Scientist: How does a small helical protein grip a surface where lysines and arginines surround a few hydrophobic side chains? That is the problem at this site on NAD(P)H-dependent oxidoreductase subunit E from a Desulfurococcaceae archaeon.

The target is: MYYEQSKTYLRAPQSSVMLDSGRRLSVVDKVIYRYGADRSKLINMLQEIQKEFQHLPRQALEMLSVKLGISLSEIINVATFYHQFRLEPVGVYVIQVCFGTTCYLKGSSEIYESMRKVLGLRERENTARDGTITVEKARCFGCCSLAPVIMVTSSDGSERYVHGRLNSSESKRIVLDYRSKALMKLKGPRNE

The starting minibinder, 91 residues long, is: SGEKVDLLERLLNRLEDAAKELGLSEEQMFEFFDIFNLVSVVIIHNDEAFERYKDYMDEIASMSVEEAAKAAGGSPEGFLRFMERLYELVQ

In silico complex, binder last:
């Protein structure tokens, strides 16, 4: 019960997932209409849906399946084939670790694994269970003189930061700093 | 605040090193990080808990790795029980 109670506390209701039939479906309908329900434009529709929701909500994919006449499994296969797509909600901050050649040679994989470890991420998890941080591998940012480099963006699109010349100690501190900021945002002004 | 994150970083580093010294398995290390993250939520959200327990946490963070490992129960199972008690304490 202690662990389950703690998980419940850390997994407070997912208020950022707004997939009701009204507002969320309206946006998906607009995207489909814009592309004329043309199945050859599936990737374009997925990109616009992900821009709106920061991931591909299951309900949105189901709506695409119905409206385009493409099986849900086929849509999911397309979404998983192209690495740009996220099937799960992202945390308050997304940390992208550069895996370009220069960053890789300077230890980006160690930075990536250290961050995942601190966040308690298991093999197939990319987002902390408290919804704070997502850690992803990314292609080169064009900042090779700053290698190893990470980029941190807020899921609402309002914040962007670049951190360079990272070592293991700095990567742990960065995770703790952004997690602290994320927890304060999730607490909100209505918490005591 | 920066003071809370400073303390949590030092505490994390020392407890992680103690956990490695004690030989926690990969699964036990996940449990450690899970509990540590629960502690950190309490500390970040609750200024009264931070002020009440910061000196205790600082004492742990300031121990040598060997001293921290011994203080935390001296075994992988003891270490995890210590982490659970730490979480209970700060609440």
């Amino acid at each position: 019960m202690y662990y389950e109670q703690s998980k419940t506390y850390l997994r407070a209701p997912q208020s950022s997932v707004m997939l009701d039939s009204g507002r969320r479906l309206s946006v998906v309908d607009k995207v489909i209409y814009r592309y004329g329900a043309d199945r050859s434009k599936l990737i374009n529709m997925l990109q616009e849906i992900q821009k709106e929701f920061q991931h591909l909500p299951r309900q949105a994919l189901e709506m695409l399946s119905v409206k385009l006449g493409i099986s849900l499994s086929e849509i999911i296969n397309v979404a998983t084939f192209y690495h740009q797509f996220r099937l799960e909600p992202v945390g308050v901050y997304v940390i992208q670790v550069c895996f370009g050649t220069t960053c890789y040679l300077k230890g980006s994989s160690e930075i990536y694994e250290s961050m995942r470890k601190v966040l308690g991420l298991r093999e197939r998890e990319n987002t902390a269970r408290d919804g704070t941080i997502t850690v992803e591998k990314a292609r080169c940012f064009g900042c090779c003189s700053l290698a190893p480099v990470i980029m941190v963006t807020s899921s609402d699109g309002s914040e962007r930061y670049v951190h360079g010349r990272l070592n293991s100690s700095e990567s742990k501190r960065i995770v703790l700093d952004y997690r602290s900021k994320a927890l304060m945002k999730l607490k909100g002004p209505r918490n005591e | 605040s920066g003071e809370k994150v400073d303390l949590l970083e030092r505490l994390l580093n020392r407890l992680e090193d103690a956990a490695k010294e004690l030989g926690l398995s990969e699964e036990q290390m996940f449990e450690f990080f899970d509990i540590f993250n629960l502690v950190s939520v309490v500390i970040i959200h609750n200024d009264e808990a931070f002020e009440r327990y910061k000196d205790y946490m600082d004492e742990i963070a300031s121990m040598s790795v060997e001293e921290a490992a011994k203080a935390a129960g001296g075994s992988p199972e003891g270490f995890l029980r210590f982490m659970e008690r730490l979480y209970e304490l700060v609440q």

Colleague: Every structure and outcome here is computed from modelled interfaces, not measured. Each round edits the best design so far, and the residues we name above position 100 all belong to the target.

Scientist: Can D6Q be regarded as beneficial for engaging the target?

Colleague: No, it is predicted to be highly detrimental. D6, on binder helix 1, forms a salt bridge with target R173. Glutamine gives no reliable bound structure, which suggests that the negative charge matters here.

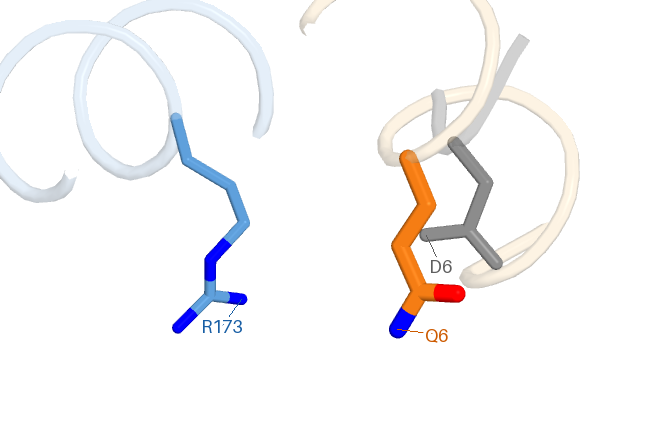
D6Q beside target R173, with the old side chain gray, the new one orange and target residues blue. In every panel, a dashed line is a polar contact in that particular model; the text counts only contacts that most of the models share.

Scientist: Would the binder bind better or worse after E9W?

Colleague: Far worse, by prediction. E9 on helix 1 lies against target R173 and L176 and pairs with the arginine's charge. The tryptophan variant cannot be placed with confidence, perhaps because its large double ring fits poorly.

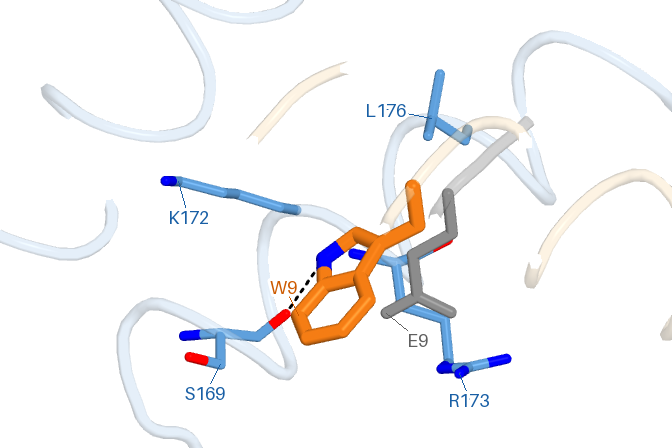
E9W with target S169, K172, R173 and L176.

Scientist: Claim: the F33Y variant and the starting design bind about equally. True or false?

Colleague: False; the variant is predicted to bind better, and F33Y is carried forward. Either ring at this helix 2 position rests against target K117 and V118. The added hydroxyl may suit the polar surroundings, but the unchanged contacts don't explain the gain.

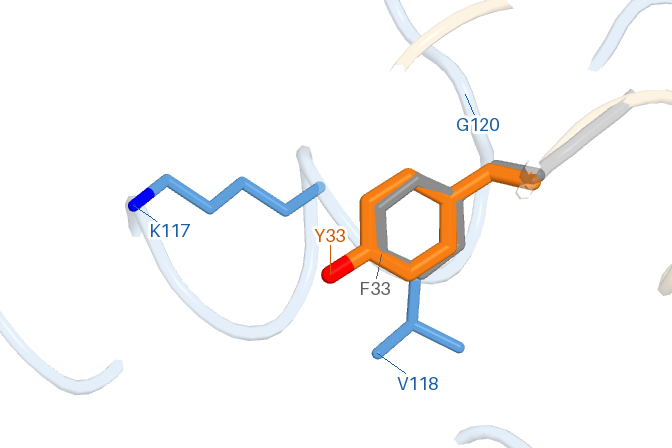
F33Y with target K117, V118 and G120.

Scientist: Does F36D help the binder engage?

Colleague: No, predicted binding falls sharply. F36 on helix 2 only grazes target L176, yet aspartate leaves no convincing complex. The ring may support the binder's own hydrophobic packing, where a charge would be costly.

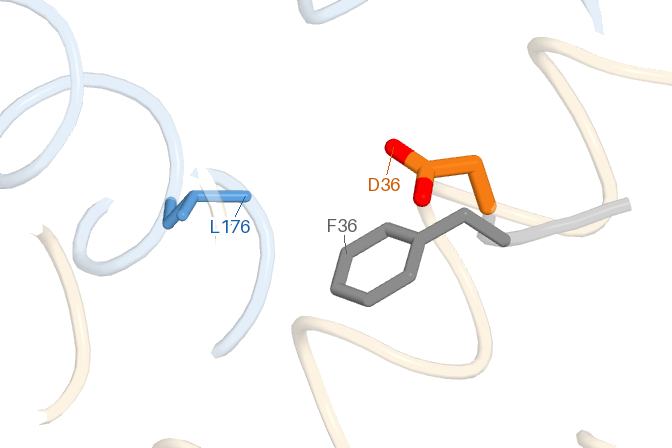
F36D with target L176.

Scientist: Would the binder bind better or worse after N37Y?

Colleague: Much worse, as modelled. N37 on helix 2 hydrogen-bonds to the backbone of target V118 and sits against R179, which its own backbone also hydrogen-bonds. Tyrosine leaves the docking uncertain, plausibly because it cannot reproduce the short amide's geometry.

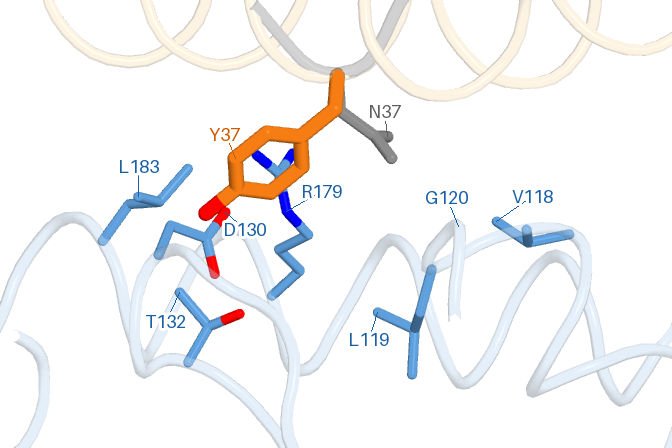
N37Y laid onto the earlier design's pose, with target V118, L119, G120, D130, T132, R179 and L183.

Scientist: True or false: F30S binds about as well as the best design so far.

Colleague: False; it is expected to bind far worse. F30 on helix 2 leans on target R122, and with serine no dependable arrangement emerges. Arginine pairs well with an aromatic face, which little serine cannot supply, so lost packing is a likely cause.

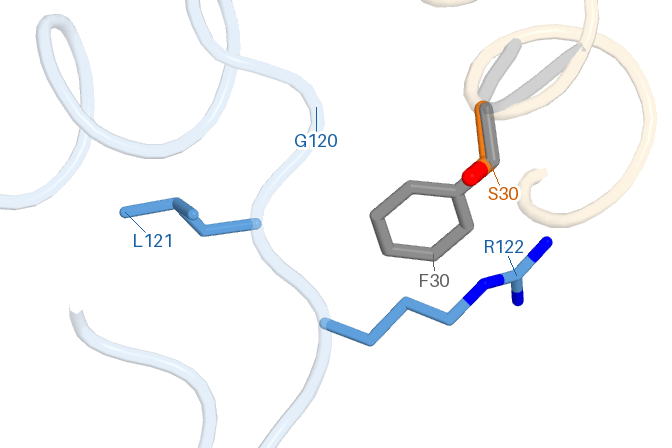
F30S laid onto the earlier design's pose, with target G120, L121 and R122.

Scientist: Can V5P/V41A be considered beneficial?

Colleague: No, the pair is computed to be very harmful. V5 on helix 1 nestles against target R173, L176 and D177, while V41 on helix 2 meets L183. The variant has no trustworthy placement. Proline can disrupt a helix, but this round alone cannot assign the blame.

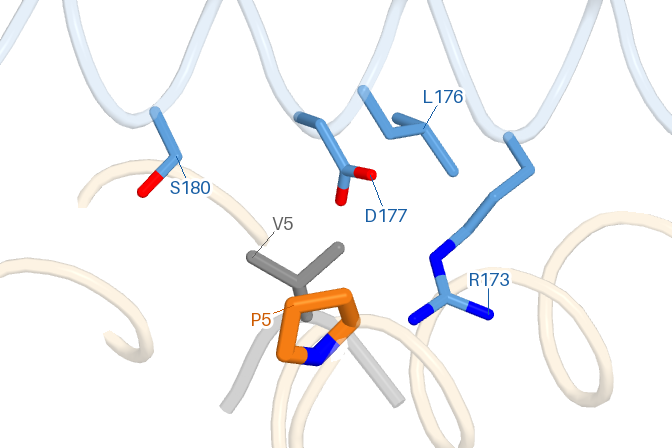
The V5P edit with target R173, L176, D177 and S180.

Scientist: After E27Q, would the binder hold the target more tightly or less?

Colleague: Less tightly, in the prediction. E27 on helix 2 makes a salt bridge with target R122, whereas glutamine scarcely reaches it. The two side chains are similar in size, so the loss probably reflects the missing charge.

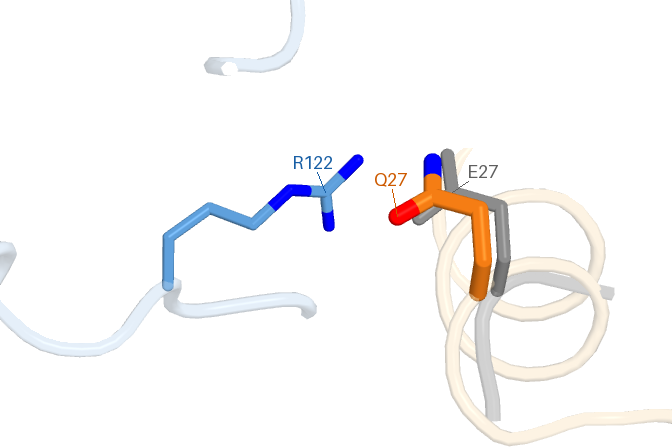
E27Q with target R122.

Scientist: Suppose I claim that N37E leaves binding about the same.

Colleague: False; modelled binding is far weaker, with no settled bound position. Glutamate is longer than asparagine, and its charged side chain cannot donate a hydrogen bond. Either difference could break the link to the backbone of target V118.

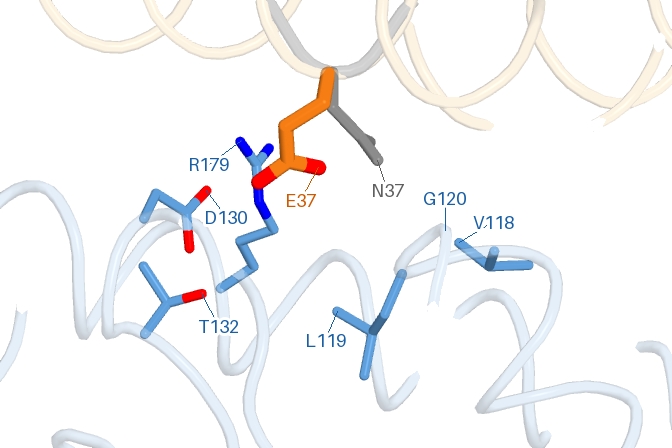
N37E laid onto the earlier design's pose, with target V118, L119, G120, D130, T132 and R179.

Scientist: Is L8G good for engagement?

Colleague: No, the predicted cost is large. L8 on helix 1 merely brushes target L176, so direct contact hardly explains why the glycine variant lacks a credible complex. Glycine removes hydrophobic bulk and adds flexibility, which may destabilize the helix.

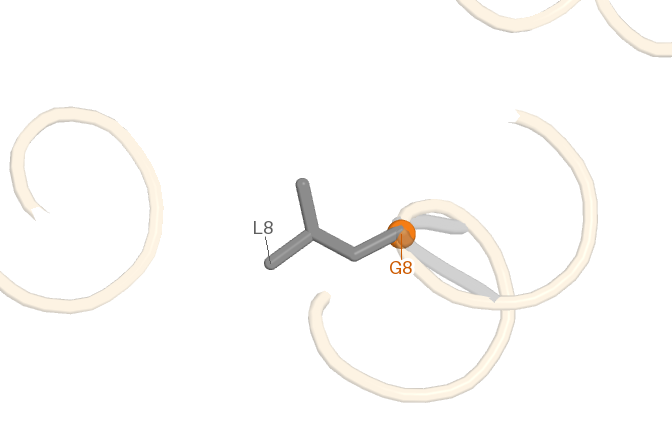
L8G laid onto the earlier design's pose, with no target residue near enough to draw.

Scientist: Better or worse with N37F?

Colleague: Far worse, by prediction, and the binding mode is unresolved. Phenylalanine has no polar group to offer the backbone of target V118. As with tyrosine, a ring seems a poor substitute for the compact amide beside R179.

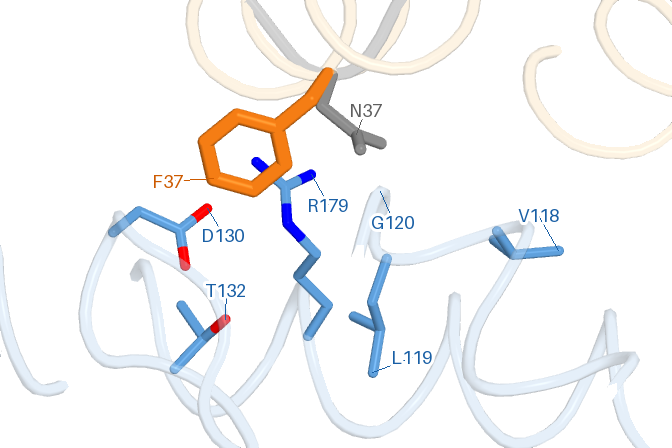
N37F laid onto the earlier design's pose, with target V118, L119, G120, D130, T132 and R179.

Scientist: Claim: I44L and the best design so far bind about equally.

Colleague: False; the variant is computed to bind much worse. I44 on helix 2 fits against target S180, L183 and M184, while leucine yields no reliable fit. Both are hydrophobic and the same size, so where the side chain branches appears to matter.

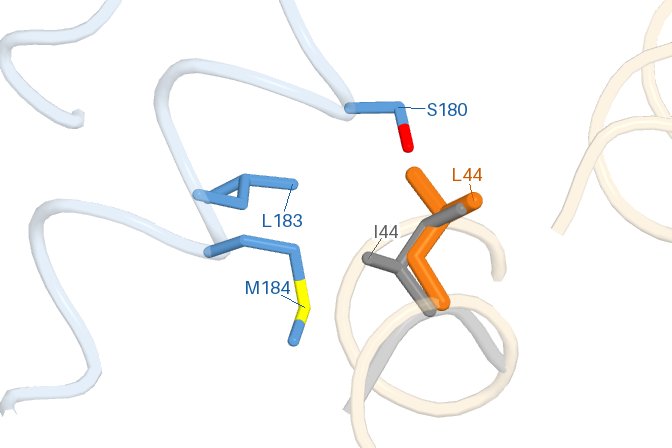
I44L laid onto the earlier design's pose, with target S180, L183 and M184.

Scientist: Can I44N be counted as beneficial?

Colleague: No, it is expected to be severely detrimental, and again the binder cannot be confidently positioned. A polar amide is presumably a poor replacement for isoleucine against the greasy side chains of target L183 and M184.

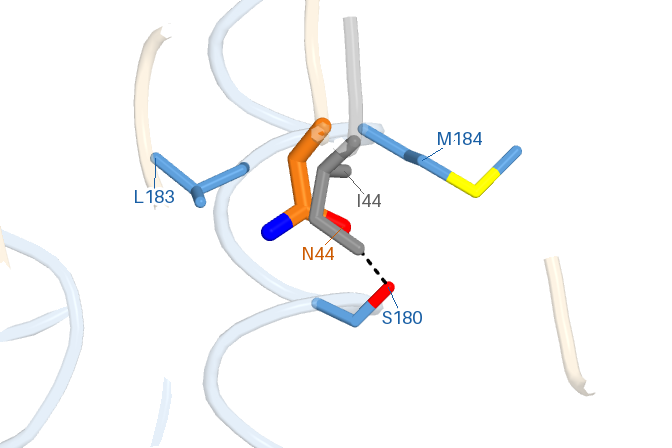
I44N with target S180, L183 and M184.

Scientist: Would the binder do better or worse with V41A alone?

Colleague: Far better, the predictions say, so V41A joins F33Y. Alanine keeps valine's contact with target L183. Its smaller size and stronger preference for helices may help helix 2 settle, though the contacts don't establish that. The result also points to V5P as the trouble in the earlier pair.

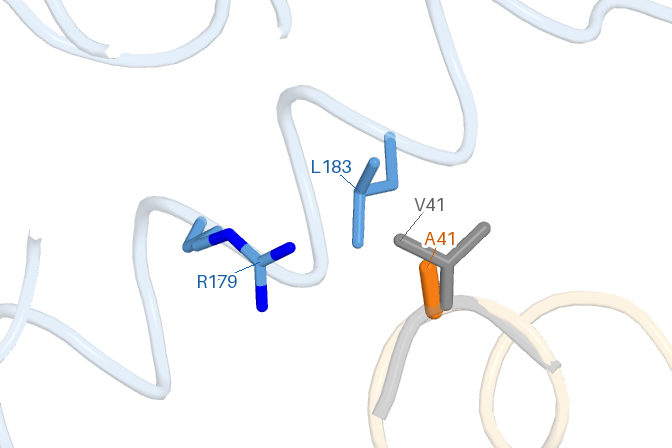
V41A with target R179 and L183.

Scientist: True or false: adding N37D makes little difference.

Colleague: False; predicted binding is far poorer, with no well-defined complex. Aspartate nearly matches asparagine in shape but replaces its hydrogen-bond donor with a charged oxygen. Even beside positive target R179, donating to the V118 backbone seems to matter more than gaining a charge.

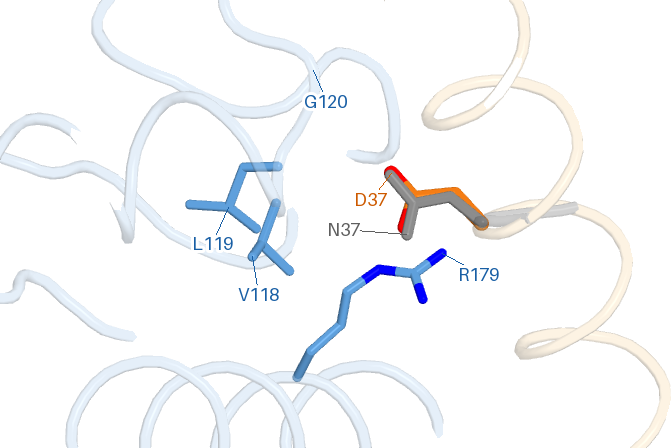
N37D laid onto the earlier design's pose, with target V118, L119, G120 and R179.

Scientist: Can E9F/F30Y be regarded as beneficial?

Colleague: Yes, the pair is predicted to improve binding, and both edits stay. On helix 1, F9 gives up the salt bridge to target R173, still lies against R173 and L176, and adds K172. Its ring may suit the hydrocarbon stretches of these side chains without tryptophan's bulk. On helix 2, Y30 retains the packing with R122. Neither edit appears alone, so neither can take the credit.

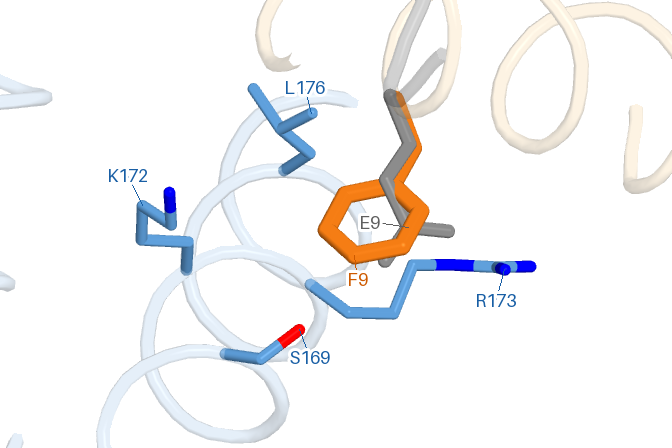
The E9F edit with target S169, K172, R173 and L176.

Scientist: Would the binder bind better or worse after A41G?

Colleague: Neither; binding is predicted to be similar, so A41 stays. Alanine sits against target L183, whereas glycine only skims R179 and L183. Being small may count for more here than that packing does.

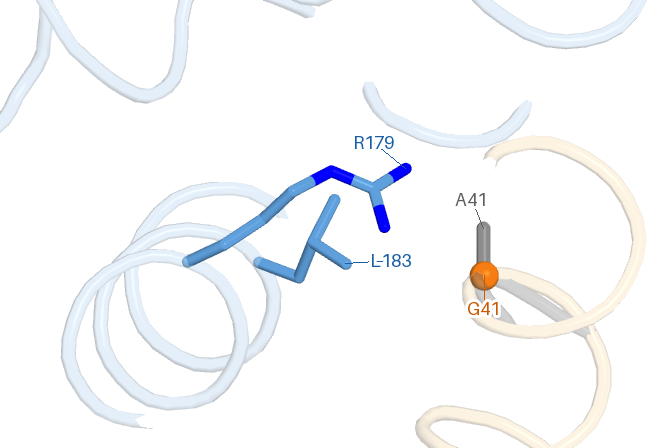
A41G with the old binder laid onto the new pose, beside target R179 and L183.

Scientist: Which design comes out best overall?

Colleague: The one carrying E9F/F30Y/F33Y/V41A. It is predicted to bind far better than the start, with a confidently modelled interface.

Its sequence is: SGEKVDLLFRLLNRLEDAAKELGLSEEQMYEFYDIFNLVSAVIIHNDEAFERYKDYMDEIASMSVEEAAKAAGGSPEGFLRFMERLYELVQ

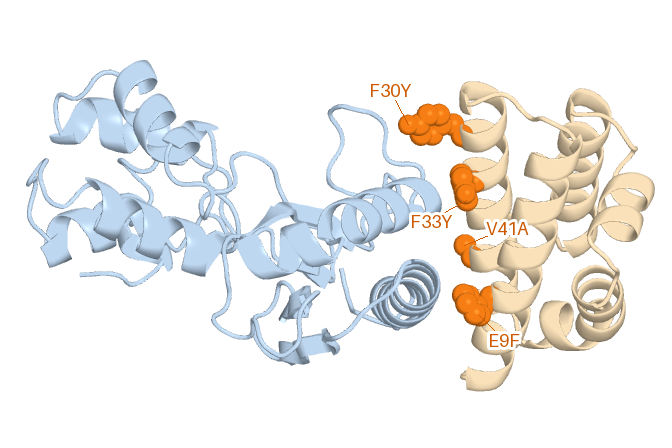
The whole final complex, with the target pale blue, the binder pale orange and side chains that differ from the start as orange spheres.

Scientist: So what does this target want from a binder?

Colleague: The predictions favor two helices that combine charge pairing with closely fitted packing. Binder D6, E16, E27 and D34 pair with target R173, K172, R122 and R129 respectively, though only D6 and E27 are probed by edits. Binder V5 and F9 cover the area around target L176, while aromatic Y30 meets R122 and Y33 meets K117 and V118. Further along helix 2, the preferences are asparagine at 37 for the target's backbone, a very small residue at 41, and isoleucine at 44.

They disfavor neutralizing D6 or E27, tryptophan at 9, serine at 30, rings or acids at 37, leucine or asparagine at 44, and probably proline at 5. They also favor keeping hydrophobic L8 and F36, even though both hardly contact the target.